# Nanobody mutations at the helix and strand surface of a GYD domain

The target was a GYD domain-containing protein from Natrialbaceae, possibly one domain of a longer chain. The site was a glutamate-rich helix and the strand beside it.

Target sequence: MPTYVTLWQYTQQGAQTIRESPERINRIEERFAEVGGELREFYMLMGRYDTITISEFPDDETAAQAILSVTEDGNVSSETSKAFSRESTRALLDGLP

Starting nanobody (VHH): EVQLVESGGGLVQPGGSLRLSCAASGFTFSDYAMSWVRQAPGKGLEWIGRIDDDGDTDYNPSLKSLVTISRDNSKNTLYLQMNSLRAEDTATYYCARLSSVSGRARYWGQGTTVTVSS

Computed backbone of the complex, before any changes:
Amino acid sequence: MPTYVTLWQYTQQGAQTIRESPERINRIEERFAEVGGELREFYMLMGRYDTITISEFPDDETAAQAILSVTEDGNVSSETSKAFSRESTRALLDGLP
Amino acid sequence: EVQLVESGGGLVQPGGSLRLSCAASGFTFSDYAMSWVRQAPGKGLEWIGRIDDDGDTDYNPSLKSLVTISRDNSKNTLYLQMNSLRAEDTATYYCARLSSVSGRARYWGQGTTVTVSS
Repeated sequence: MPTYVTLWQYTQQGAQTIRESPERINRIEERFAEVGGELREFYMLMGRYDTITISEFPDDETAAQAILSVTEDGNVSSETSKAFSRESTRALLDGLP
Repeated sequence: EVQLVESGGGLVQPGGSLRLSCAASGFTFSDYAMSWVRQAPGKGLEWIGRIDDDGDTDYNPSLKSLVTISRDNSKNTLYLQMNSLRAEDTATYYCARLSSVSGRARYWGQGTTVTVSS
């Protein structure tokens, strides 16, 4: 499955209720699994971004929907990149025009 | 897709030993903590133990003297060694891949059945 890296920032609402974050993360993992995805990694960050996730989804549309459903809860905003493994990167670079 | 396939079950006499195997595919096995659980007939799931990606183990205290969990990352295989088997060890044994986020088992094998009987 394709891999996605998402950088999250707490909204004002998310920061005010930050102690609920562990339970929110558990619900997000379940939600991702329900759509055929997988939450692979989670870290809390210090700096410009508050958390990072590594996730897999069947396709870009599913990834977008799952991530939007999380932002719709109003606790976070997101920046998402499609990611390529080291092996996929090699194949991608070998195929450059 | 994540696949876990247990093997090595069967009929064994009391006092015997078995080594169960779990073949993993569809993911980078060395990145994940793994677990063994069992379900005796008519009972709920019983946790046996876990092994981290770096090989550290943690066991159900009631089973610690009877079982050893190991892994071979070069073969993508998880093992459960069981010794001094008793009738109460009769169960279906499952391997599971644990979530690195929640620590919960998210992917399971179909199980292998161990019967301890004379």

Numbering is sequential along each chain, with no antibody scheme. All structures and outcomes were computed predictions, and none was measured in an assay. Each design was built on, and compared with, the best so far, called the working design.

## The polar contacts of CDR1 and CDR3

Design 1 combined Y32Q in CDR1 with S102H in CDR3. Binder Y32 had hydrogen-bonded to target R40, and S102 to target E29. Once these mutations were introduced, the nanobody became a far weaker predicted binder. It had no reliable pose, so neither mutation could be singled out.

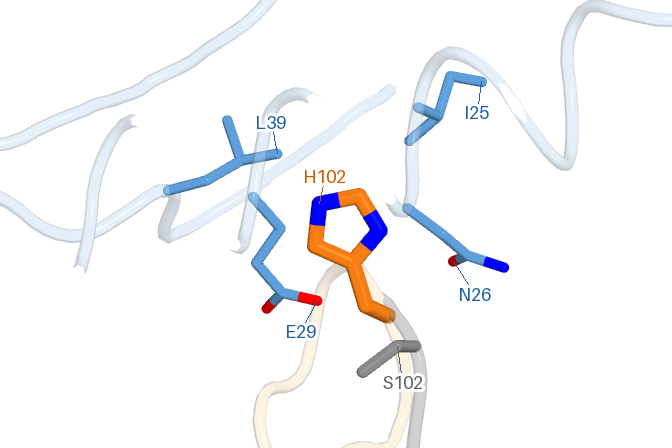
S102H overlaid on the earlier pose near target I25, N26, E29 and L39, with the old side chain gray, the new one orange and target residues blue. These views use one predicted model apiece and draw its polar contacts as dashes; a bond that most other predictions lack is treated as absent in the text.

Design 2 carried S100D and S102T in CDR3, where the serines had hydrogen-bonded to the target's R40 backbone and E29, respectively. When assessed, it fell far below the working design in predicted binding. Its placement was uncertain. Aspartate may have been repelled by the acidic surface, or threonine's extra methyl may have fitted poorly.

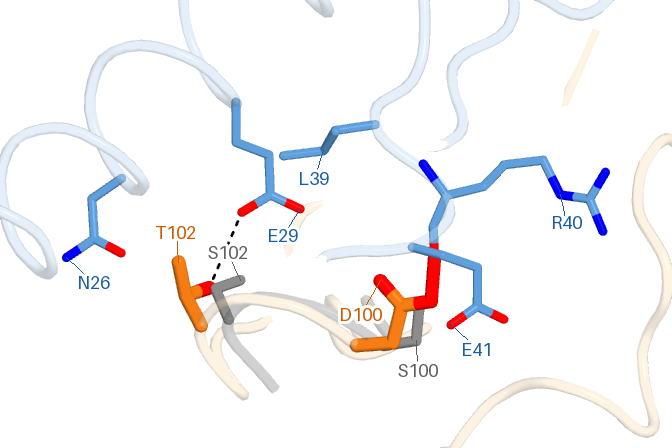
S100D and S102T with target N26, E29, L39, R40 and E41.

Design 3 paired S102N with R106Y. Both CDR3 residues had engaged target E29, the serine by a hydrogen bond and the arginine by packing and a salt bridge. Note on this pair: predicted binding went down sharply. No dependable pose emerged, though the larger amide or the rigid ring might have crowded E29.

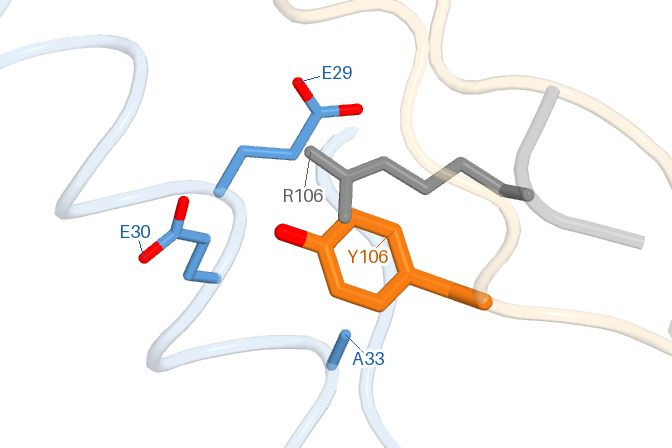
R106Y with target E29, E30 and A33.

Design 4 introduced Y32N and R97K. Binder Y32 had hydrogen-bonded to target R40, while R97, at the base of CDR3, had formed a salt bridge with target E38. With both in place, the nanobody became a weaker predicted binder and could not be placed reliably. Lysine kept the charge, so arginine's reach, the tyrosine's contact or both may have mattered.

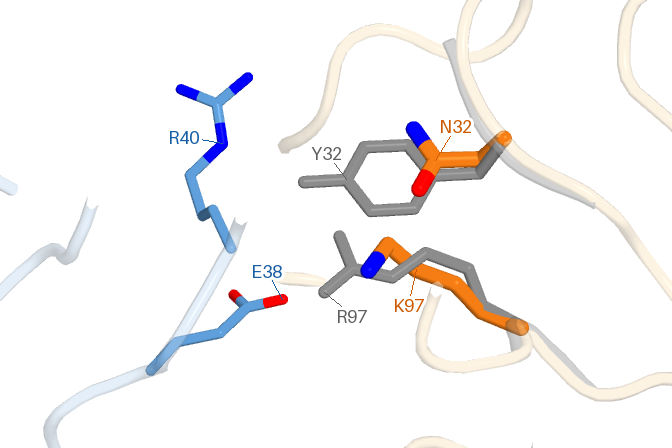
Y32N and R97K overlaid on the earlier pose near target E38 and R40.

## CDR3 between the strand and the helix

Design 5 made V101Y and R106L, still on the starting sequence. In CDR3, V101 had rested against target L39, E41 and F42, and R106 had packed and paired with target E29. When assessed, the binder was predicted to outperform the working design, and both mutations were carried forward.

Y101 kept the strand contacts and reached target I25, while L106 lay against target E29 and A33. Binder R104 gained a salt bridge to target E29 and a hydrogen bond to the N26 backbone. Binder Y107 met target A33, and S100 lost its bond to the target's R40 backbone. Broader nonpolar packing probably outweighed the lost polar contacts, though neither mutation was tested alone.

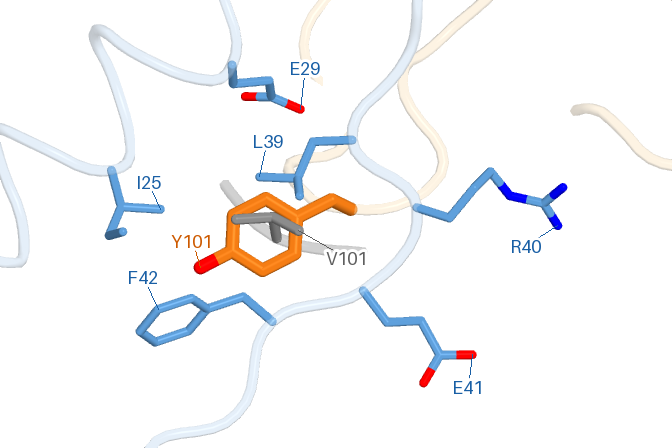
V101Y with target I25, E29, L39, R40, E41 and F42.

Design 6 tried Y101W and S102K. Y101 had contacted target I25, L39, E41 and F42, and S102 had hydrogen-bonded to target E29. Note on these mutations: predicted binding dropped steeply. No trustworthy pose remained. Lysine's charge suited the helix in principle, but enlarging adjacent residues may have overfilled the space.

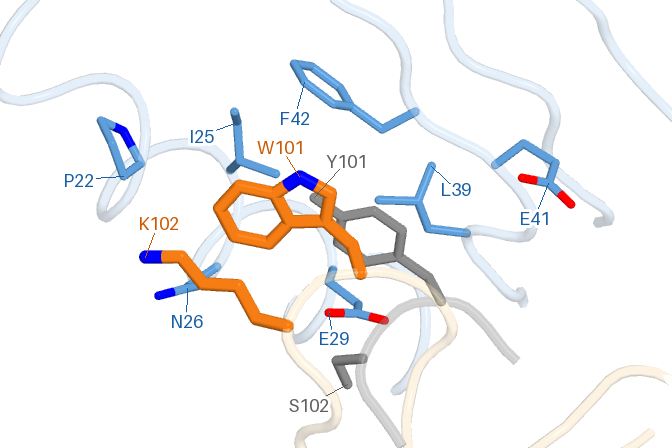
Y101W and S102K with target residues including I25, N26, E29 and F42.

Design 7 combined S99G and Y107W in CDR3. S99 had hydrogen-bonded to target E29, while Y107 had touched target A33 and bonded to the G37 backbone. Once these were introduced, the nanobody became a tighter predicted binder and took over as the working design.

G99 only grazed target E29, and W107 lay across target A33 and E38. The backbones of binder S100 and Y101 now hydrogen-bonded to E29, and Y101 also packed against it, while binder R104 lost its links to E29 and the N26 backbone. Removing the serine side chain may have let the loop's backbone close around the carboxylate. The larger ring could also have contributed.

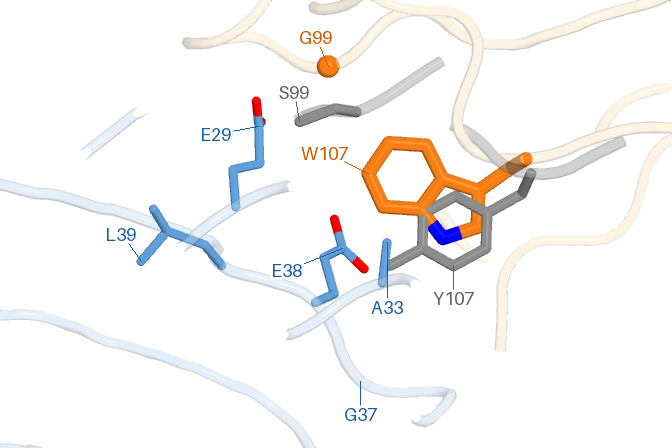
S99G and Y107W with target E29, A33, G37, E38 and L39.

Design 8 carried G99D and L106D. G99 had sat at the edge of target E29, and L106 had covered target E29, E30 and A33. On assessment, the binder was predicted to underperform the working design by a wide margin. The pose was unresolved, but repulsion between the new aspartates and the helix glutamates was a likely cause.

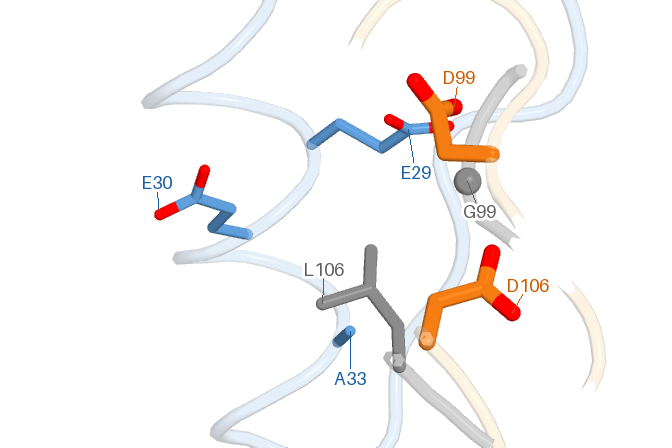
G99D and L106D overlaid on the earlier pose near target E29, E30 and A33.

Design 9 introduced Y101K and R104N. Y101 had packed against target I25, E29, L39 and F42, with hydrogen bonds from its backbone to E29 and to the backbone of F42. R104, in CDR3, had made packing contact and a salt bridge with target E30. Note on this pair: computed binding went far down, with no credible pose. Loss of the ring's packing, the salt bridge or both could have been responsible.

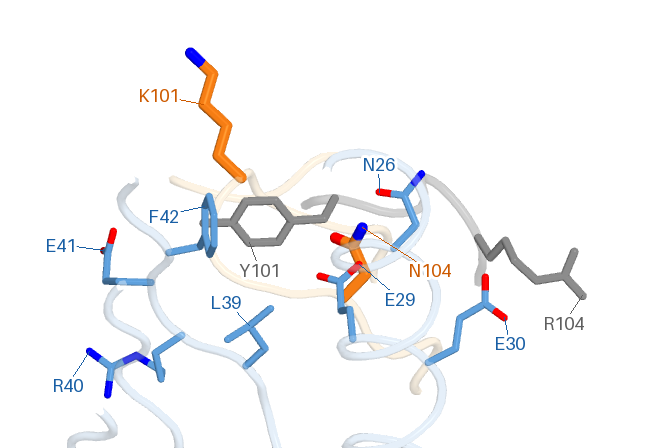
Y101K and R104N overlaid on the earlier pose near target residues including E29, E30, L39 and F42.

## The E38 flank and the central loop

Design 10 made R97N and R104H, replacing the arginines that had formed salt bridges with target E38 and E30, respectively. Once both were in, the nanobody became a much weaker predicted binder. Its position on the target was uncertain. Removing positive charge opposite an acidic site plausibly explained the loss.

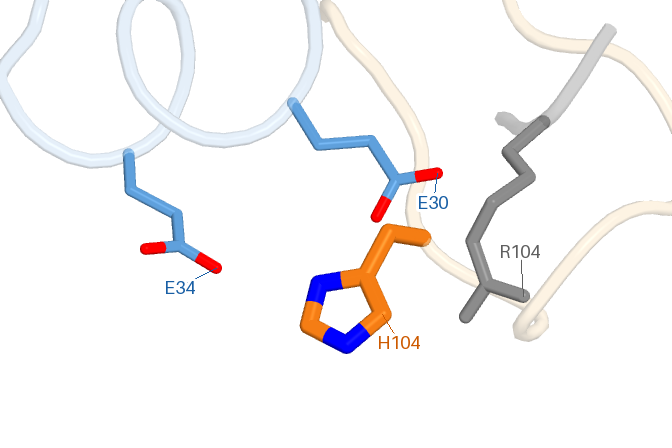
R104H overlaid on the earlier pose near target E30 and E34.

Design 11 paired Y32K with Y101V. By then Y32 only brushed target E38, while Y101 contacted target I25, E29, L39 and F42. When assessed, the binder outperformed the working design in the prediction, and both mutations were kept.

K32 formed a salt bridge with target E38. The restored V101 retained the backbone bond to target E29 and nestled against L39, E41 and F42. Binder R104 gained a salt bridge with target E23 and contact with N26, while it and S102 stopped packing against target E30. The new charge pairs may have driven the gain, but valine's share was not isolated.

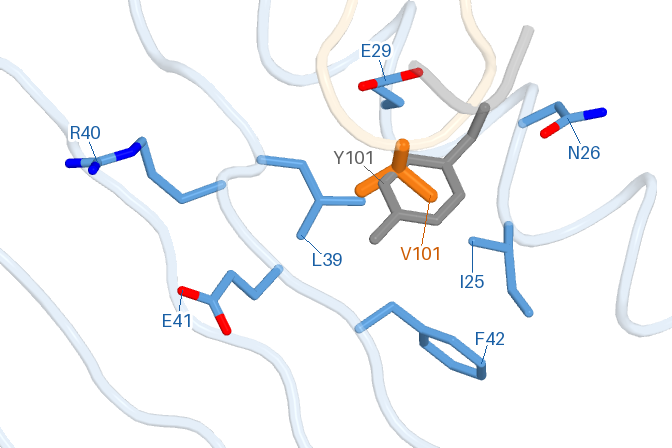
Y101V with target residues including I25, E29, L39, E41 and F42.

## The helix face and its edges

Design 12 tried S102V and L106E. S102 had touched target N26 and bonded to E29 through both backbone and side chain, and L106 had covered target E29, E30 and A33. Note on these mutations: predicted binding fell greatly. No pose was dependable. Valine lacked the hydroxyl and glutamate put acid against acid, so either could have hurt.

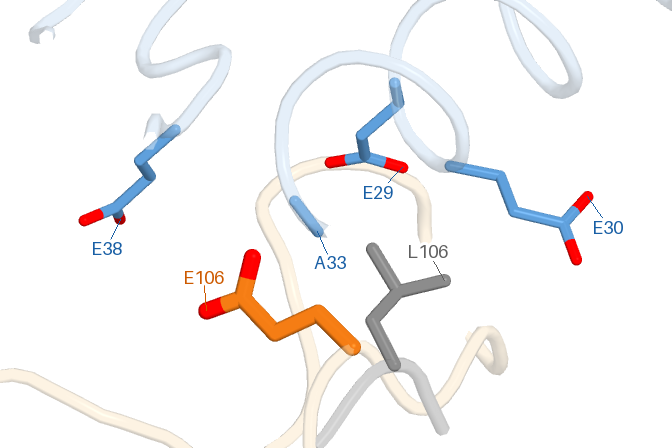
L106E overlaid on the earlier pose near target E29, E30, A33 and E38.

Design 13 combined K32F and L106Y. K32 had paired with target E38, and L106 had lain on target E29, E30 and A33. With these introduced, the nanobody became a far weaker predicted binder, without a reliable placement. Phenylalanine could not form the salt bridge, and tyrosine may have fitted the helix poorly, as suspected in design 3.

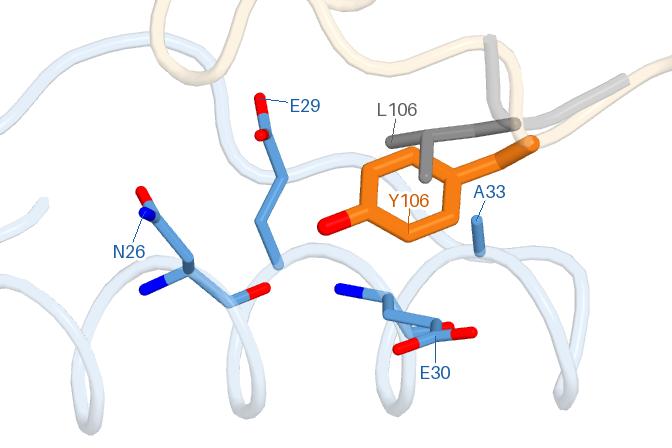
L106Y overlaid on the earlier pose near target N26, E29, E30 and A33.

Design 14 carried L106T and W107Q. Both old residues had touched target A33, with leucine also reaching E29 and E30. On assessment, predicted binding lagged far behind the working design.

T106 kept the same partners, and Q107 touched target A33 and bonded to its backbone. Binder K32 and S100 added contacts with target E38, while S102 lost its packing against target N26. The contacts did not explain so large a loss, although smaller, more polar side chains may have buried less nonpolar surface.

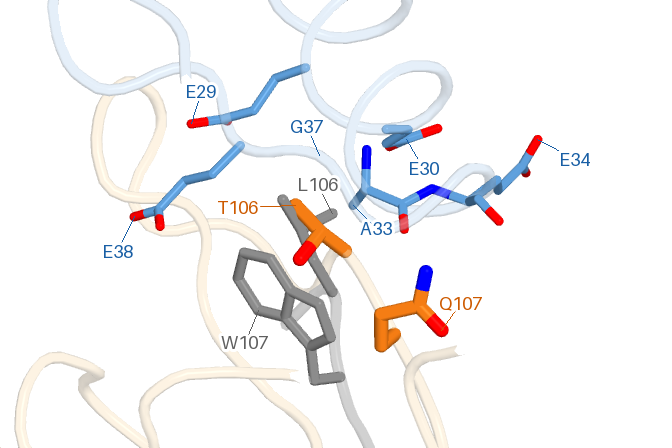
L106T and W107Q with target E29, E30, A33, E34, G37 and E38.

Design 15 made G99S and W107Y, restoring the starting residues. G99 had scarcely reached target E29, and W107 had rested on target A33. Note on the reversion: predicted binding went down steeply.

S99 again bonded to target E29, and Y107 to the target's G37 backbone. Binder S100 and R104 regained bonds to the backbones of target R40 and N26, and R104 packed against target E30. However, the backbones of binder S100 and V101 released E29, and S102 left N26. This mirrored design 7 and suggested that the backbone grip on E29 was worth more than the serine's bond, although the mutations were again tested together.

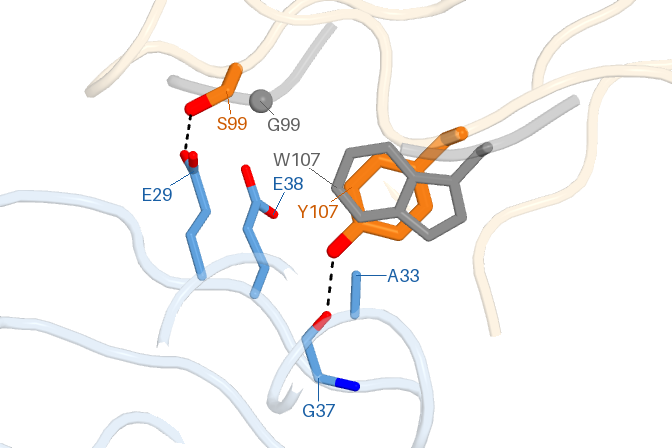
G99S and W107Y with target E29, A33, G37 and E38.

Design 16 introduced K32L and R104Y. K32 had formed a salt bridge with target E38, and R104 with target E23 while also touching N26. Once these were made, the nanobody became a much weaker predicted binder.

L32 lay against target E38, and Y104 just skimmed target N26. Binder D31 bonded through its backbone to target R40 but came near the like charge of target E56. Binder R97 gained contact with target A33 as W107 lost it, and S102 no longer packed against N26. Losing the salt bridges at opposite ends of the site was the likeliest cause.

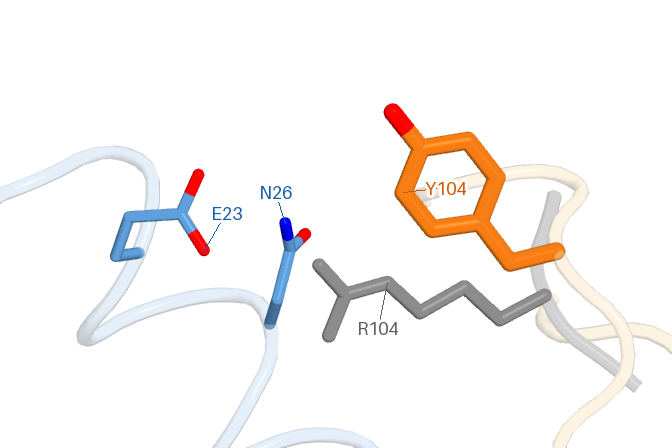
R104Y with target E23 and N26.

## The whole interface

Design 11 was the best overall, with Y32K, S99G, R106L and Y107W relative to the start. It was predicted to bind far better than the starting nanobody, and its interface was modelled with confidence.

Final sequence: EVQLVESGGGLVQPGGSLRLSCAASGFTFSDKAMSWVRQAPGKGLEWIGRIDDDGDTDYNPSLKSLVTISRDNSKNTLYLQMNSLRAEDTATYYCARLGSVSGRALWWGQGTTVTVSS

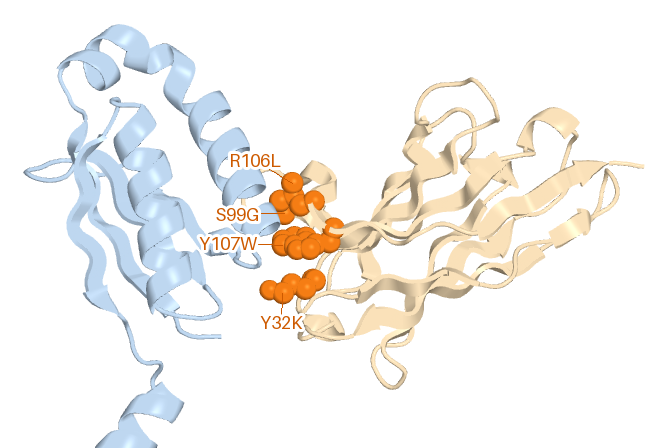
The final complex, with the target pale blue, the binder pale orange and side chains that differ from the start as orange spheres.

Because mutations came in pairs, preferences at single positions remained inferences. The predictions favored positive side chains at both ends of the site: binder K32 and R97 at target E38, and binder R104 at target E23. In the center they favored glycine at binder position 99, with the backbone of residues 100 to 102 and the S102 hydroxyl holding target E29. Nonpolar packing completed the interface, with binder V101 on target L39, E41 and F42 (tyrosine was also accommodated), and binder L106 and W107 around target A33.

The predictions disfavored adding acidic residues to CDR3, removing the flanking positive charges, and placing tyrosine or small polar residues at binder position 106. Every design that replaced binder S102 was also predicted to bind far worse.